# A Helical Minibinder Against the Dinitrogenase Iron-Molybdenum Cofactor Biosynthesis Protein

The target is a dinitrogenase iron-molybdenum cofactor biosynthesis protein from an unclassified member of the Bacillota.

Target sequence: MKIAVASMQEEVSQHFGHCEKFKVFTIVDNAVTSVEEIINPAQHSHGQLPAMLMQYGVNIVIAGGIGTGAKQLLQKADILVYSGVNGNVEEAVHLYLSGKLVDANTDCGHHHGDDHNHGQHNGHHH

Starting binder sequence: SSPREYLKRLFIEVLREFIEEFRELRRKGNKEEQRELIDDMIEFIEDYGGLGNPERARKMIDALKRGDFDAFAALLADLDDDEFLDFFLKN

A model of the two together, with the target as the first chain:
Amino acid sequence: MKIAVASMQEEVSQHFGHCEKFKVFTIVDNAVTSVEEIINPAQHSHGQLPAMLMQYGVNIVIAGGIGTGAKQLLQKADILVYSGVNGNVEEAVHLYLSGKLVDANTDCGHHHGDDHNHGQHNGHHH
Amino acid sequence: SSPREYLKRLFIEVLREFIEEFRELRRKGNKEEQRELIDDMIEFIEDYGGLGNPERARKMIDALKRGDFDAFAALLADLDDDEFLDFFLKN
């Protein structure tokens, strides 16, 4: 299993598409066995990042912030997304492995069939 | 199929879901949620660049900024496999 963390130095980046790098943690038996870094090239289109992560075999993405469309794109590619995450990169991975990492930004509301309290504006229909 | 064709389908699916959500929000009359969704759509299109056709992407964004959703939907319906594939074949 591979976890990619959008990173700025040793901190979780607040910008999935504009991060300095992705730190990719390989997990076997709930333990980190290797860490690799993939530099985010400044010249590449944001649209190439999901393809790169899929080709690298990433299963999980951790980021501080991610656009709604990018999150939906990754989820449709069967990549789990934890957004709204702050702090140290290695601590975020540890929280995930212990079952304590929370996705602070759930998707916008459910599409049809769920009532939305639409005065709140982060409804989750899609 | 190639990874680029797979991403193209996912991108189109995301845009179609935005359209469906917008139609539902418009039917319910919540203007603030409509505006927020439009902003999300614009950001998504800007992030993925011209869709193989920068002029079409600009027209799509302009239509959304004016609230002309029918024009936006028409531009999306004109996306064909070749234009989208060209977008992802840029180096």
């Amino acid at each position: 299993m591979k976890i990619a963390v959008a990173s700025m130095q040793e901190e979780v980046s607040q910008h999935f598409g504009h991060c300095e790098k992705f730190k990719v943690f390989t997990i076997v038996d709930n333990a980190v066995t290797s860490v690799e870094e993939i530099i985010n090239p400044a010249q590449h289109s944001h649209g190439q990042l999901p393809a790169m992560l899929m080709q690298y075999g990433v299963n999980i993405v951790i980021a501080g912030g991610i656009g709604t469309g990018a999150k939906q794109l990754l989820q449709k590619a069967d990549i789990l997304v934890y957004s709204g995450v702050n702090g140290n990169v290695e601590e975020a991975v540890h929280l995930y492995l212990s079952g304590k990492l929370v996705d602070a930004n759930t998707d916008c509301g459910h599409h049809h069939g769920d009532d939305h309290n639409h005065g709140q504006h982060n409804g989750h229909h899609h | 199929s190639s990874p680029r064709e797979y991403l193209k389908r996912l991108f189109i699916e995301v845009l179609r879901e935005f359209i469906e959500e917008f139609r539902e929000l418009r039917r319910k009359g919540n203007k603030e949620e409509q505006r927020e969704l439009i902003d999300d759509m614009i950001e998504f299109i800007e992030d993925y660049g011209g869709l193989g056709n920068p002029e079409r992407a600009r027209k799509m964004i302009d239509a959304l900024k004016r609230g002309d959703f029918d024009a936006f939907a028409a531009l999306l319906a004109d996306l064909d496999d070749d234009e989208f594939l060209d977008f992802f074949l840029k180096n």

Every structure and binding effect described here was computed, not measured.

## E21D and E33R

The first step shortened one acidic residue, E21D in helix 1, and reversed a charge in helix 2, E33R. With both changes, the binder was expected to bind about as tightly as the starting design, which stayed the current lead. Glu21 had only grazed the target's His125, and Asp21 kept no lasting contact. Glu33 had lightly touched the target's His121, whereas Arg33 brushed His116 and His118 in a somewhat shifted pose. Contacts this faint probably offered little to lose or gain.

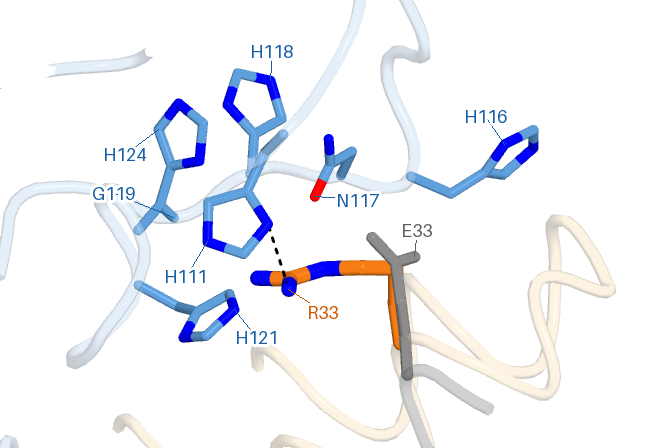
The change E33R, with the old side chain in gray, the new one in orange and target residues, including His116, His118 and His121, in blue. In every panel, a dashed line is a polar contact in that particular model; the text goes by what most predictions agree on, which may be fewer bonds.

## E13K and E36D

This step reversed the charge at position 13 in helix 1 (E13K) and shortened an acid in helix 2 (E36D). Together they left the predicted hold on the target much looser than the current lead's, so neither was kept. Glu13 had lain against the target's Lys76 and formed a salt bridge with it. Glu36 had no lasting contact. The variant's own pose was too uncertain to read, but Lys13 would probably have set one positive charge against another. That makes E13K the likelier culprit, though the pair was never separated.

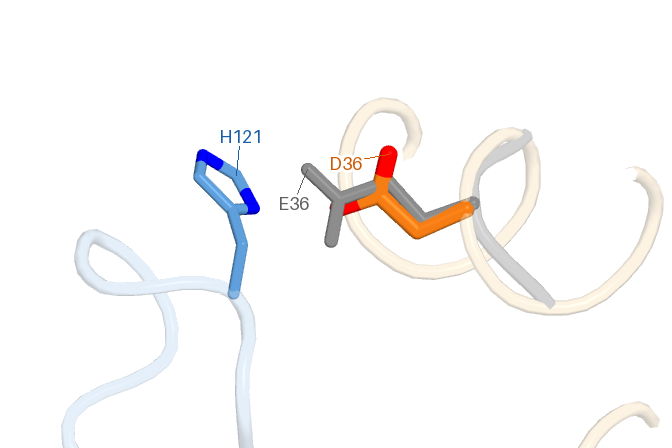
The change E36D laid onto the earlier design's pose, with the target's His121.

## F11L

Here a helix 1 aromatic was exchanged for a smaller aliphatic residue, F11L. After F11L, the binder was predicted to bind more loosely, and the current lead stayed in place. Phe11 had made only a glancing contact with the target's Leu73, and no dependable placement was available for Leu11. The lost bulk may have mattered, but so slight a contact does not really explain the result.

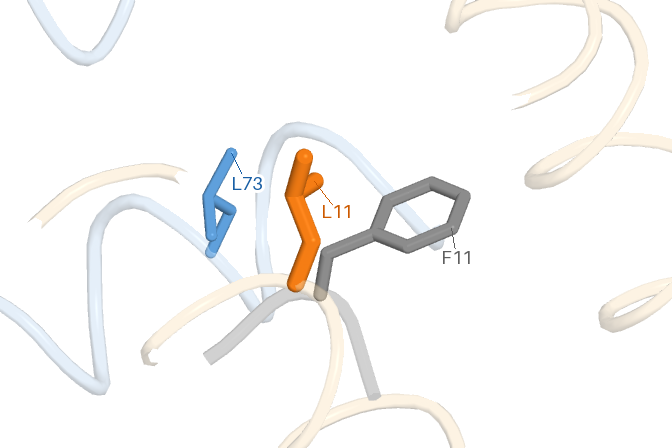
The change F11L beside the target's Leu73.

## F44R

The next change put a long, positively charged side chain into helix 2 in place of an aromatic one: F44R. It was predicted to render the binder far less potent at binding the target than the current lead, and it was dropped. Phe44 had rested against the target's Gly69. The new contacts could not be read with confidence, but a charged arginine was probably a poor substitute for a nonpolar ring on this surface.

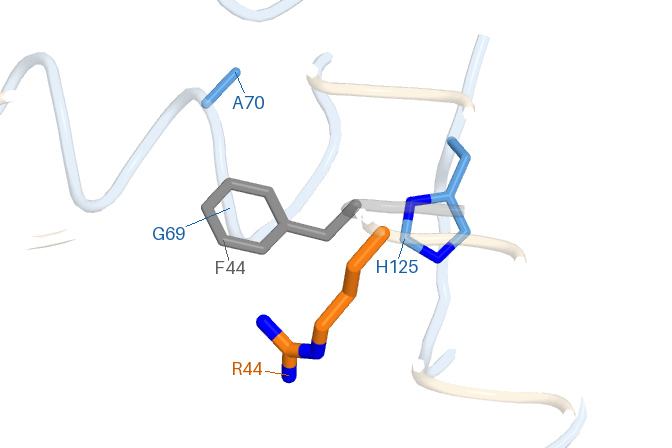
The change F44R, with the target's Gly69, Ala70 and His125.

## E24N

E24N replaced a charged residue in helix 1 with a neutral, polar one. With E24N, the binder was expected to bind about as tightly as the current lead, which was retained. Neither Glu24 nor Asn24 held any lasting contact with the target, so the change probably had little to act on.

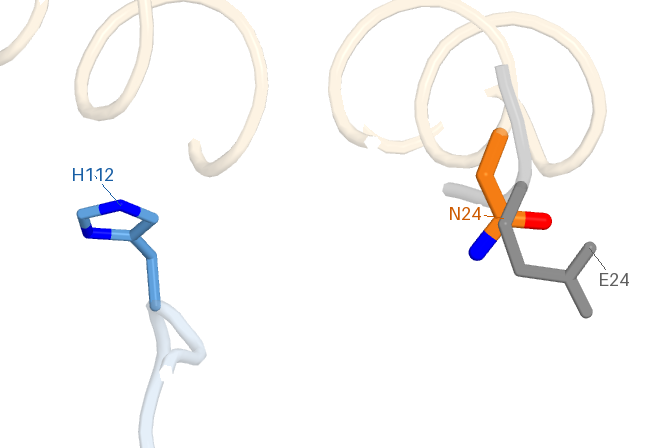
The change E24N, with the target's His112.

## E21H and F44T

This step returned to two positions, placing histidine in helix 1 (E21H) and a small polar residue in helix 2 (F44T). The pair left the predicted hold looser than the current lead's, and both changes were set aside. Glu21 had only skimmed the target's His125, while Phe44 had packed against Gly69. The new arrangement was not modelled reliably. Threonine has neither the size nor the aromatic ring of phenylalanine, a plausible reason for the loss, but the step did not test F44T apart from E21H.

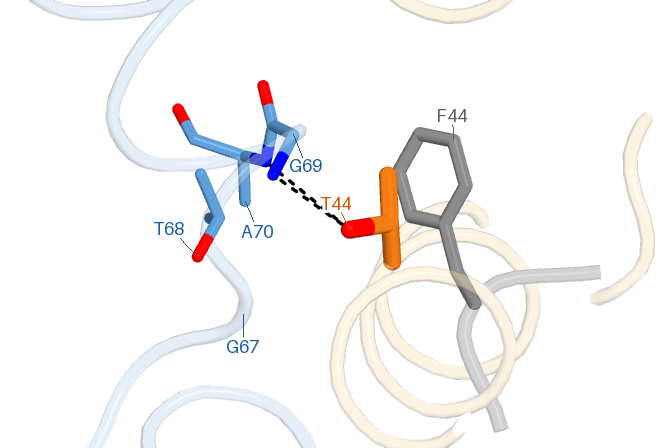
The change F44T, with the target's Gly67, Thr68, Gly69 and Ala70.

## N30H and E43S

One change fell in the loop after helix 1 (N30H), the other in helix 2 (E43S). After the two together, the binder was predicted to bind more loosely, so the current lead was unchanged. Asn30 had touched the target's His121 only lightly, and Glu43 had made no lasting contact. With no trustworthy pose for the variant, these contacts do not explain the loss or show which change caused it.

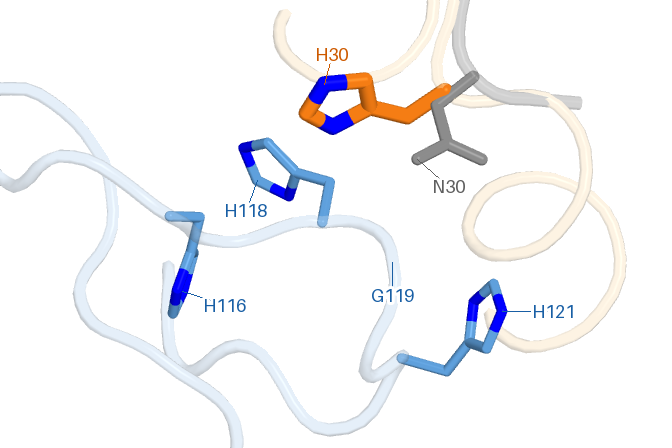
The change N30H laid onto the earlier design's pose, with the target's His116, His118, Gly119 and His121.

## E17A

E17A cut a charged side chain in helix 1 back to a single methyl group. It was predicted to make the binder less potent at binding the target than the current lead, and it was not carried forward. Glu17 had formed a salt bridge with the target's Lys76. The variant's contacts remained unclear, but alanine has neither a charge nor a polar group to offer that lysine, which probably contributed to the loss.

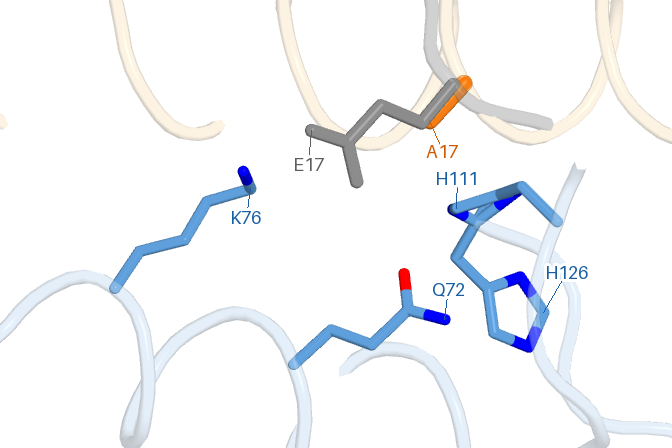
The change E17A laid onto the earlier design's pose, with the target's Gln72, Lys76, His111 and His126.

## F44L

Position 44 in helix 2 was tried once more, now with a nonpolar but non-aromatic residue: F44L. With F44L, the binder was expected to bind less tightly than the current lead, which kept its phenylalanine. Phe44 had packed on the target's Gly69, and the placement of Leu44 was uncertain. Since leucine is also nonpolar, the result suggests that the size or aromatic character of phenylalanine counted here too.

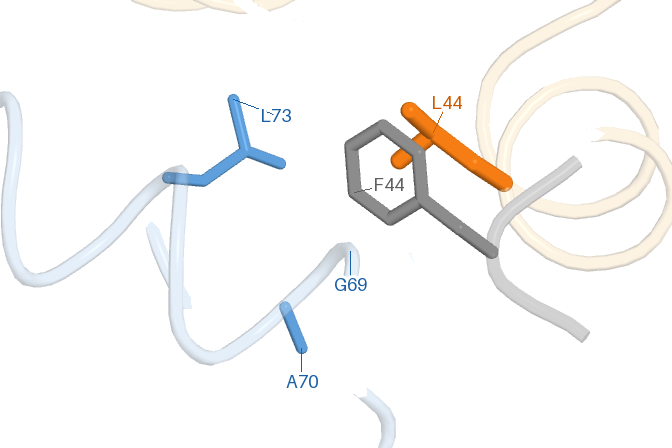
The change F44L, with the target's Gly69, Ala70 and Leu73.

## E36N and A74R

This step made a helix 2 acid neutral (E36N) and added a positive charge in helix 4 (A74R). The two left the predicted hold tighter than before, and the double variant became the current lead. Glu36 had no lasting contact, whereas Asn36 packed against the target's His125. Position 74 stayed clear of the target before and after. The pose shifted, and Glu13 lost its salt bridge with the target's Lys76. The new contact at Asn36 may have helped, but the changes were not tested apart.

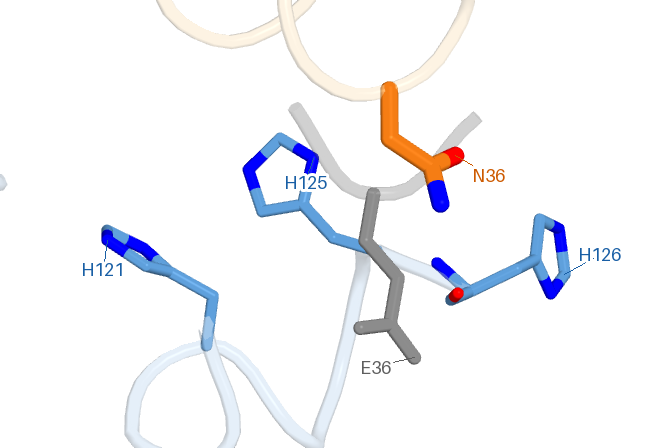
The change E36N, with the target's His121, His125 and His126.

## E17N and G50E

Position 17 in helix 1 now received a neutral, polar residue (E17N), and a glycine in helix 2 became acidic (G50E). After both changes, the binder was predicted to bind tighter, and they joined the current lead. Glu17 gave up its salt bridge with the target's Lys76, and Asn17 only lightly touched Gln72 and Lys76. Glu50 made no lasting contact. In the shifted pose, however, Glu13 regained its salt bridge with Lys76, and the backbone of Asp47 formed a hydrogen bond with that of the target's Gly47. Those gains may have outweighed the lost bridge, though neither change can be credited alone.

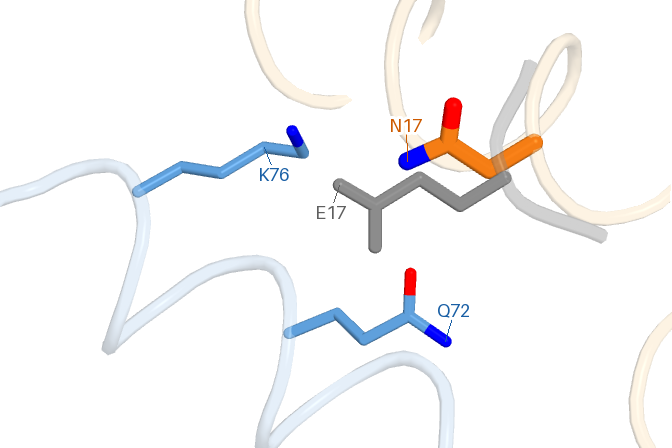
The change E17N, with the target's Gln72 and Lys76.

## P3I

A single change near the start of helix 1, P3I, came next. It was predicted to render the binder more potent at binding the target than the current lead, and it was carried forward. Pro3 had made no lasting contact, while Ile3 packed against the target's Ala51, Met54 and Gln55. The larger nonpolar side chain probably gained from covering this largely nonpolar patch.

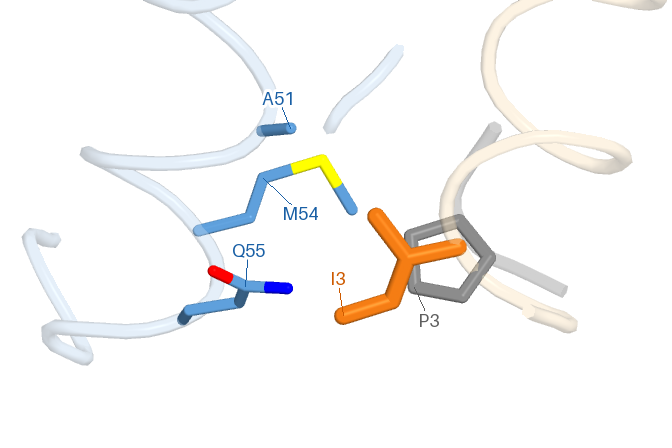
The change P3I, with the target's Ala51, Met54 and Gln55.

## F18L

F18L replaced another helix 1 aromatic with leucine. With F18L, the binder was expected to bind less tightly, so Phe18 remained in the current lead. Phe18 had packed on the target's Thr68 and Gly69, whereas Leu18 made only light contact with those residues and Gln72. The smaller, non-aromatic side chain probably covered this surface less well.

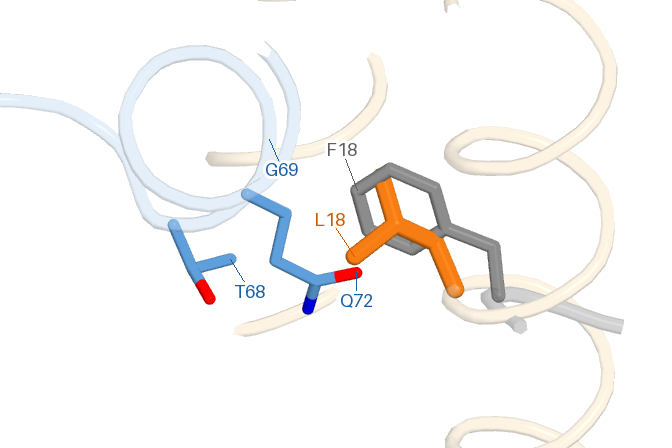
The change F18L, with the target's Thr68, Gly69 and Gln72.

## K31E

K31E reversed a charge in helix 2. It left the predicted hold about as it was in the current lead, which was kept. Neither Lys31 nor Glu31 had a lasting contact with the target. The pose shifted and Phe18 lost its packing on Thr68, but that was probably a minor contribution, since the prediction barely moved.

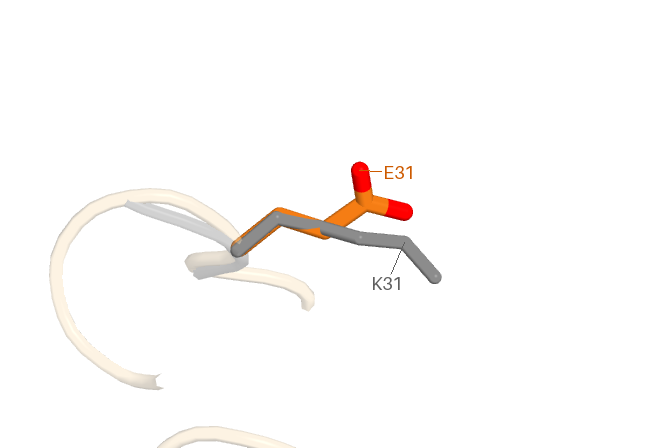
The change K31E, with the old binder laid onto the new pose and no target residue close enough to be drawn.

## E13L and R35K

One change removed the charge at position 13 in helix 1 (E13L), and the other exchanged one positive residue for another in helix 2 (R35K). After the pair, the binder was predicted to bind about as before, and neither was adopted. Glu13 had both packed on the target's Lys76 and formed a salt bridge with it. Leu13 kept only the packing. Position 35 had no lasting contact in either form, and Phe18 again lost its packing on Thr68. Leucine's nonpolar contact may have made up for the missing bridge, without the like-charge clash expected of lysine.

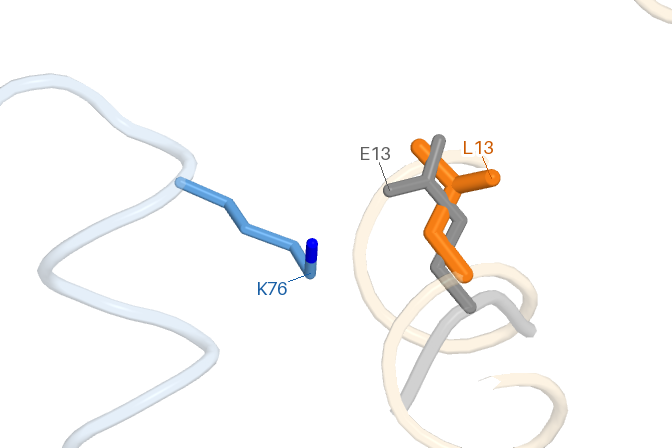
The change E13L beside the target's Lys76.

## V14T and N17L

This step exchanged polarity at two helix 1 positions: V14T made one more polar, and N17L made the other nonpolar. Together they were predicted to make the binder far less potent at binding the target than the current lead, and both were rejected. Val14 had packed on the target's Gly69, Gln72, Leu73 and Lys76, but Thr14 only skimmed the same four. Asn17 had formed a hydrogen bond with Gln72, which Leu17 replaced with packing on Lys76. Glu13 also lost its salt bridge with Lys76. The weaker nonpolar packing and lost polar contacts both fit the result, but their shares cannot be separated.

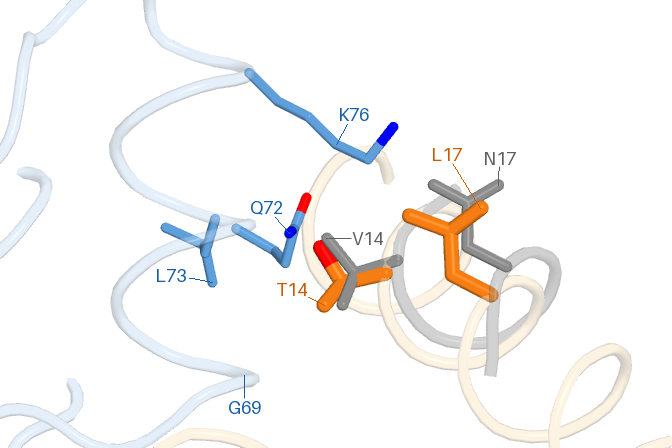
The changes V14T and N17L, with the target's Gly69, Gln72, Leu73 and Lys76.

## G52A

G52A added a methyl group in helix 2. With G52A, the binder was expected to bind more tightly, and the variant became the current lead. Residue 52 itself had no lasting contact before or after. Nearby, though, Glu50 now packed on the target's Gly47 and formed hydrogen bonds with Ser45 and the backbone of Gly47. Alanine generally favors a helix more than glycine does, so the change may have steadied this stretch and helped Glu50 engage.

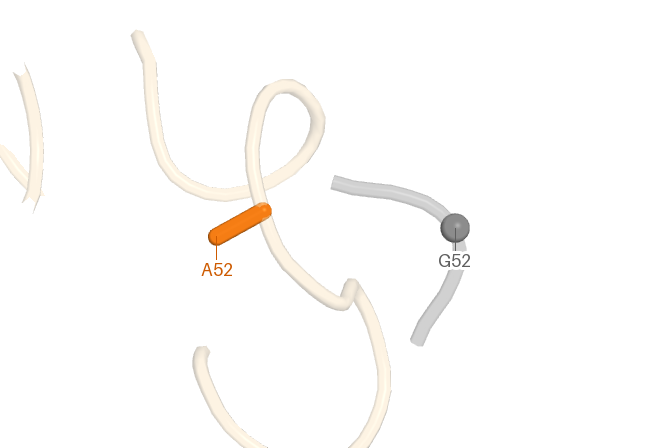
The change G52A, with the old binder laid onto the new pose and no target residue close enough to be drawn.

## F18M and D47F

The last step put a flexible nonpolar residue in helix 1 (F18M) and an aromatic one in place of an acid in helix 2 (D47F). The pair left the predicted hold far looser than the current lead's, and neither was retained. Met18 still packed on the target's Gly69. Phe47 packed on Gly17, His18 and His46 and kept the backbone hydrogen bond with Gly47, but the hydrogen bond from Asp47 to His46 was gone. Asn17 also lost its hydrogen bond with Gln72, and Tyr48 its packing on His46 and Gly47. Exchanging a charged side chain for a bulky nonpolar one may have disturbed this region, though F18M could have contributed.

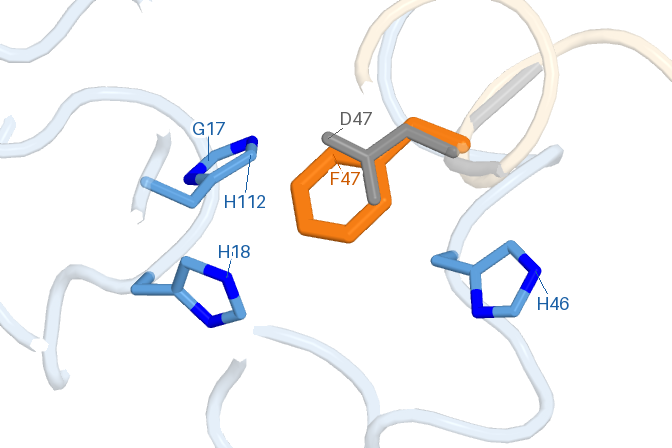
The change D47F, with the old binder laid onto the new pose and the target's Gly17, His18, His46 and His112.

## The Final Design

The best design overall was the lead established with G52A. It carried P3I, E17N, E36N, G50E, G52A and A74R, and was predicted to bind far more tightly than the starting design.

Final binder sequence: SSIREYLKRLFIEVLRNFIEEFRELRRKGNKEEQRNLIDDMIEFIEDYGELANPERARKMIDALKRGDFDAFARLLADLDDDEFLDFFLKN

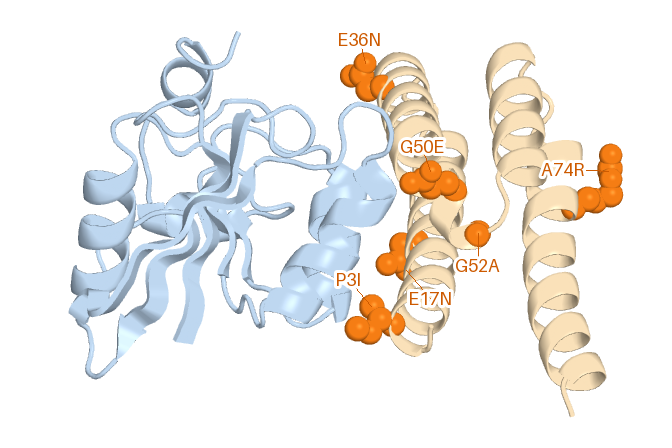
The whole final complex, with the target in pale blue, the binder in pale orange and the side chains that differ from the start as orange spheres.

## What This Target Wants from a Binder

The predictions favor a nonpolar face on helix 1. Ile3, Tyr6 and Leu7 cover the target's Met54 region, while Leu10 and Val14 reach toward Lys76. Only P3I was isolated among these; Tyr6, Leu7 and Leu10 were never varied.

They also favor phenylalanine at positions 18 and 44, both of which pack on the target's Gly69. Leucine was predicted to be worse at each, and arginine much worse at 44. Phe11 is worth keeping as well, although its contacts do not explain why.

Near the target's Lys76, the predictions favor avoiding a positive charge at position 13. Glutamate can pair with the lysine, yet leucine appeared tolerable alongside R35K. At position 17, asparagine belonged to an improved pair, while alanine was predicted to weaken binding. Leucine there fared badly, but only together with V14T.

On helix 2, Asp47, Tyr48 and Glu50 meet the target's segment from Ser45 to Gly47. The predictions favor keeping Asp47 acidic, though its replacement was tested only with F18M, and supporting Glu50 with alanine at position 52. Asn36 may help near His125, but its effect was never separated from that of A74R.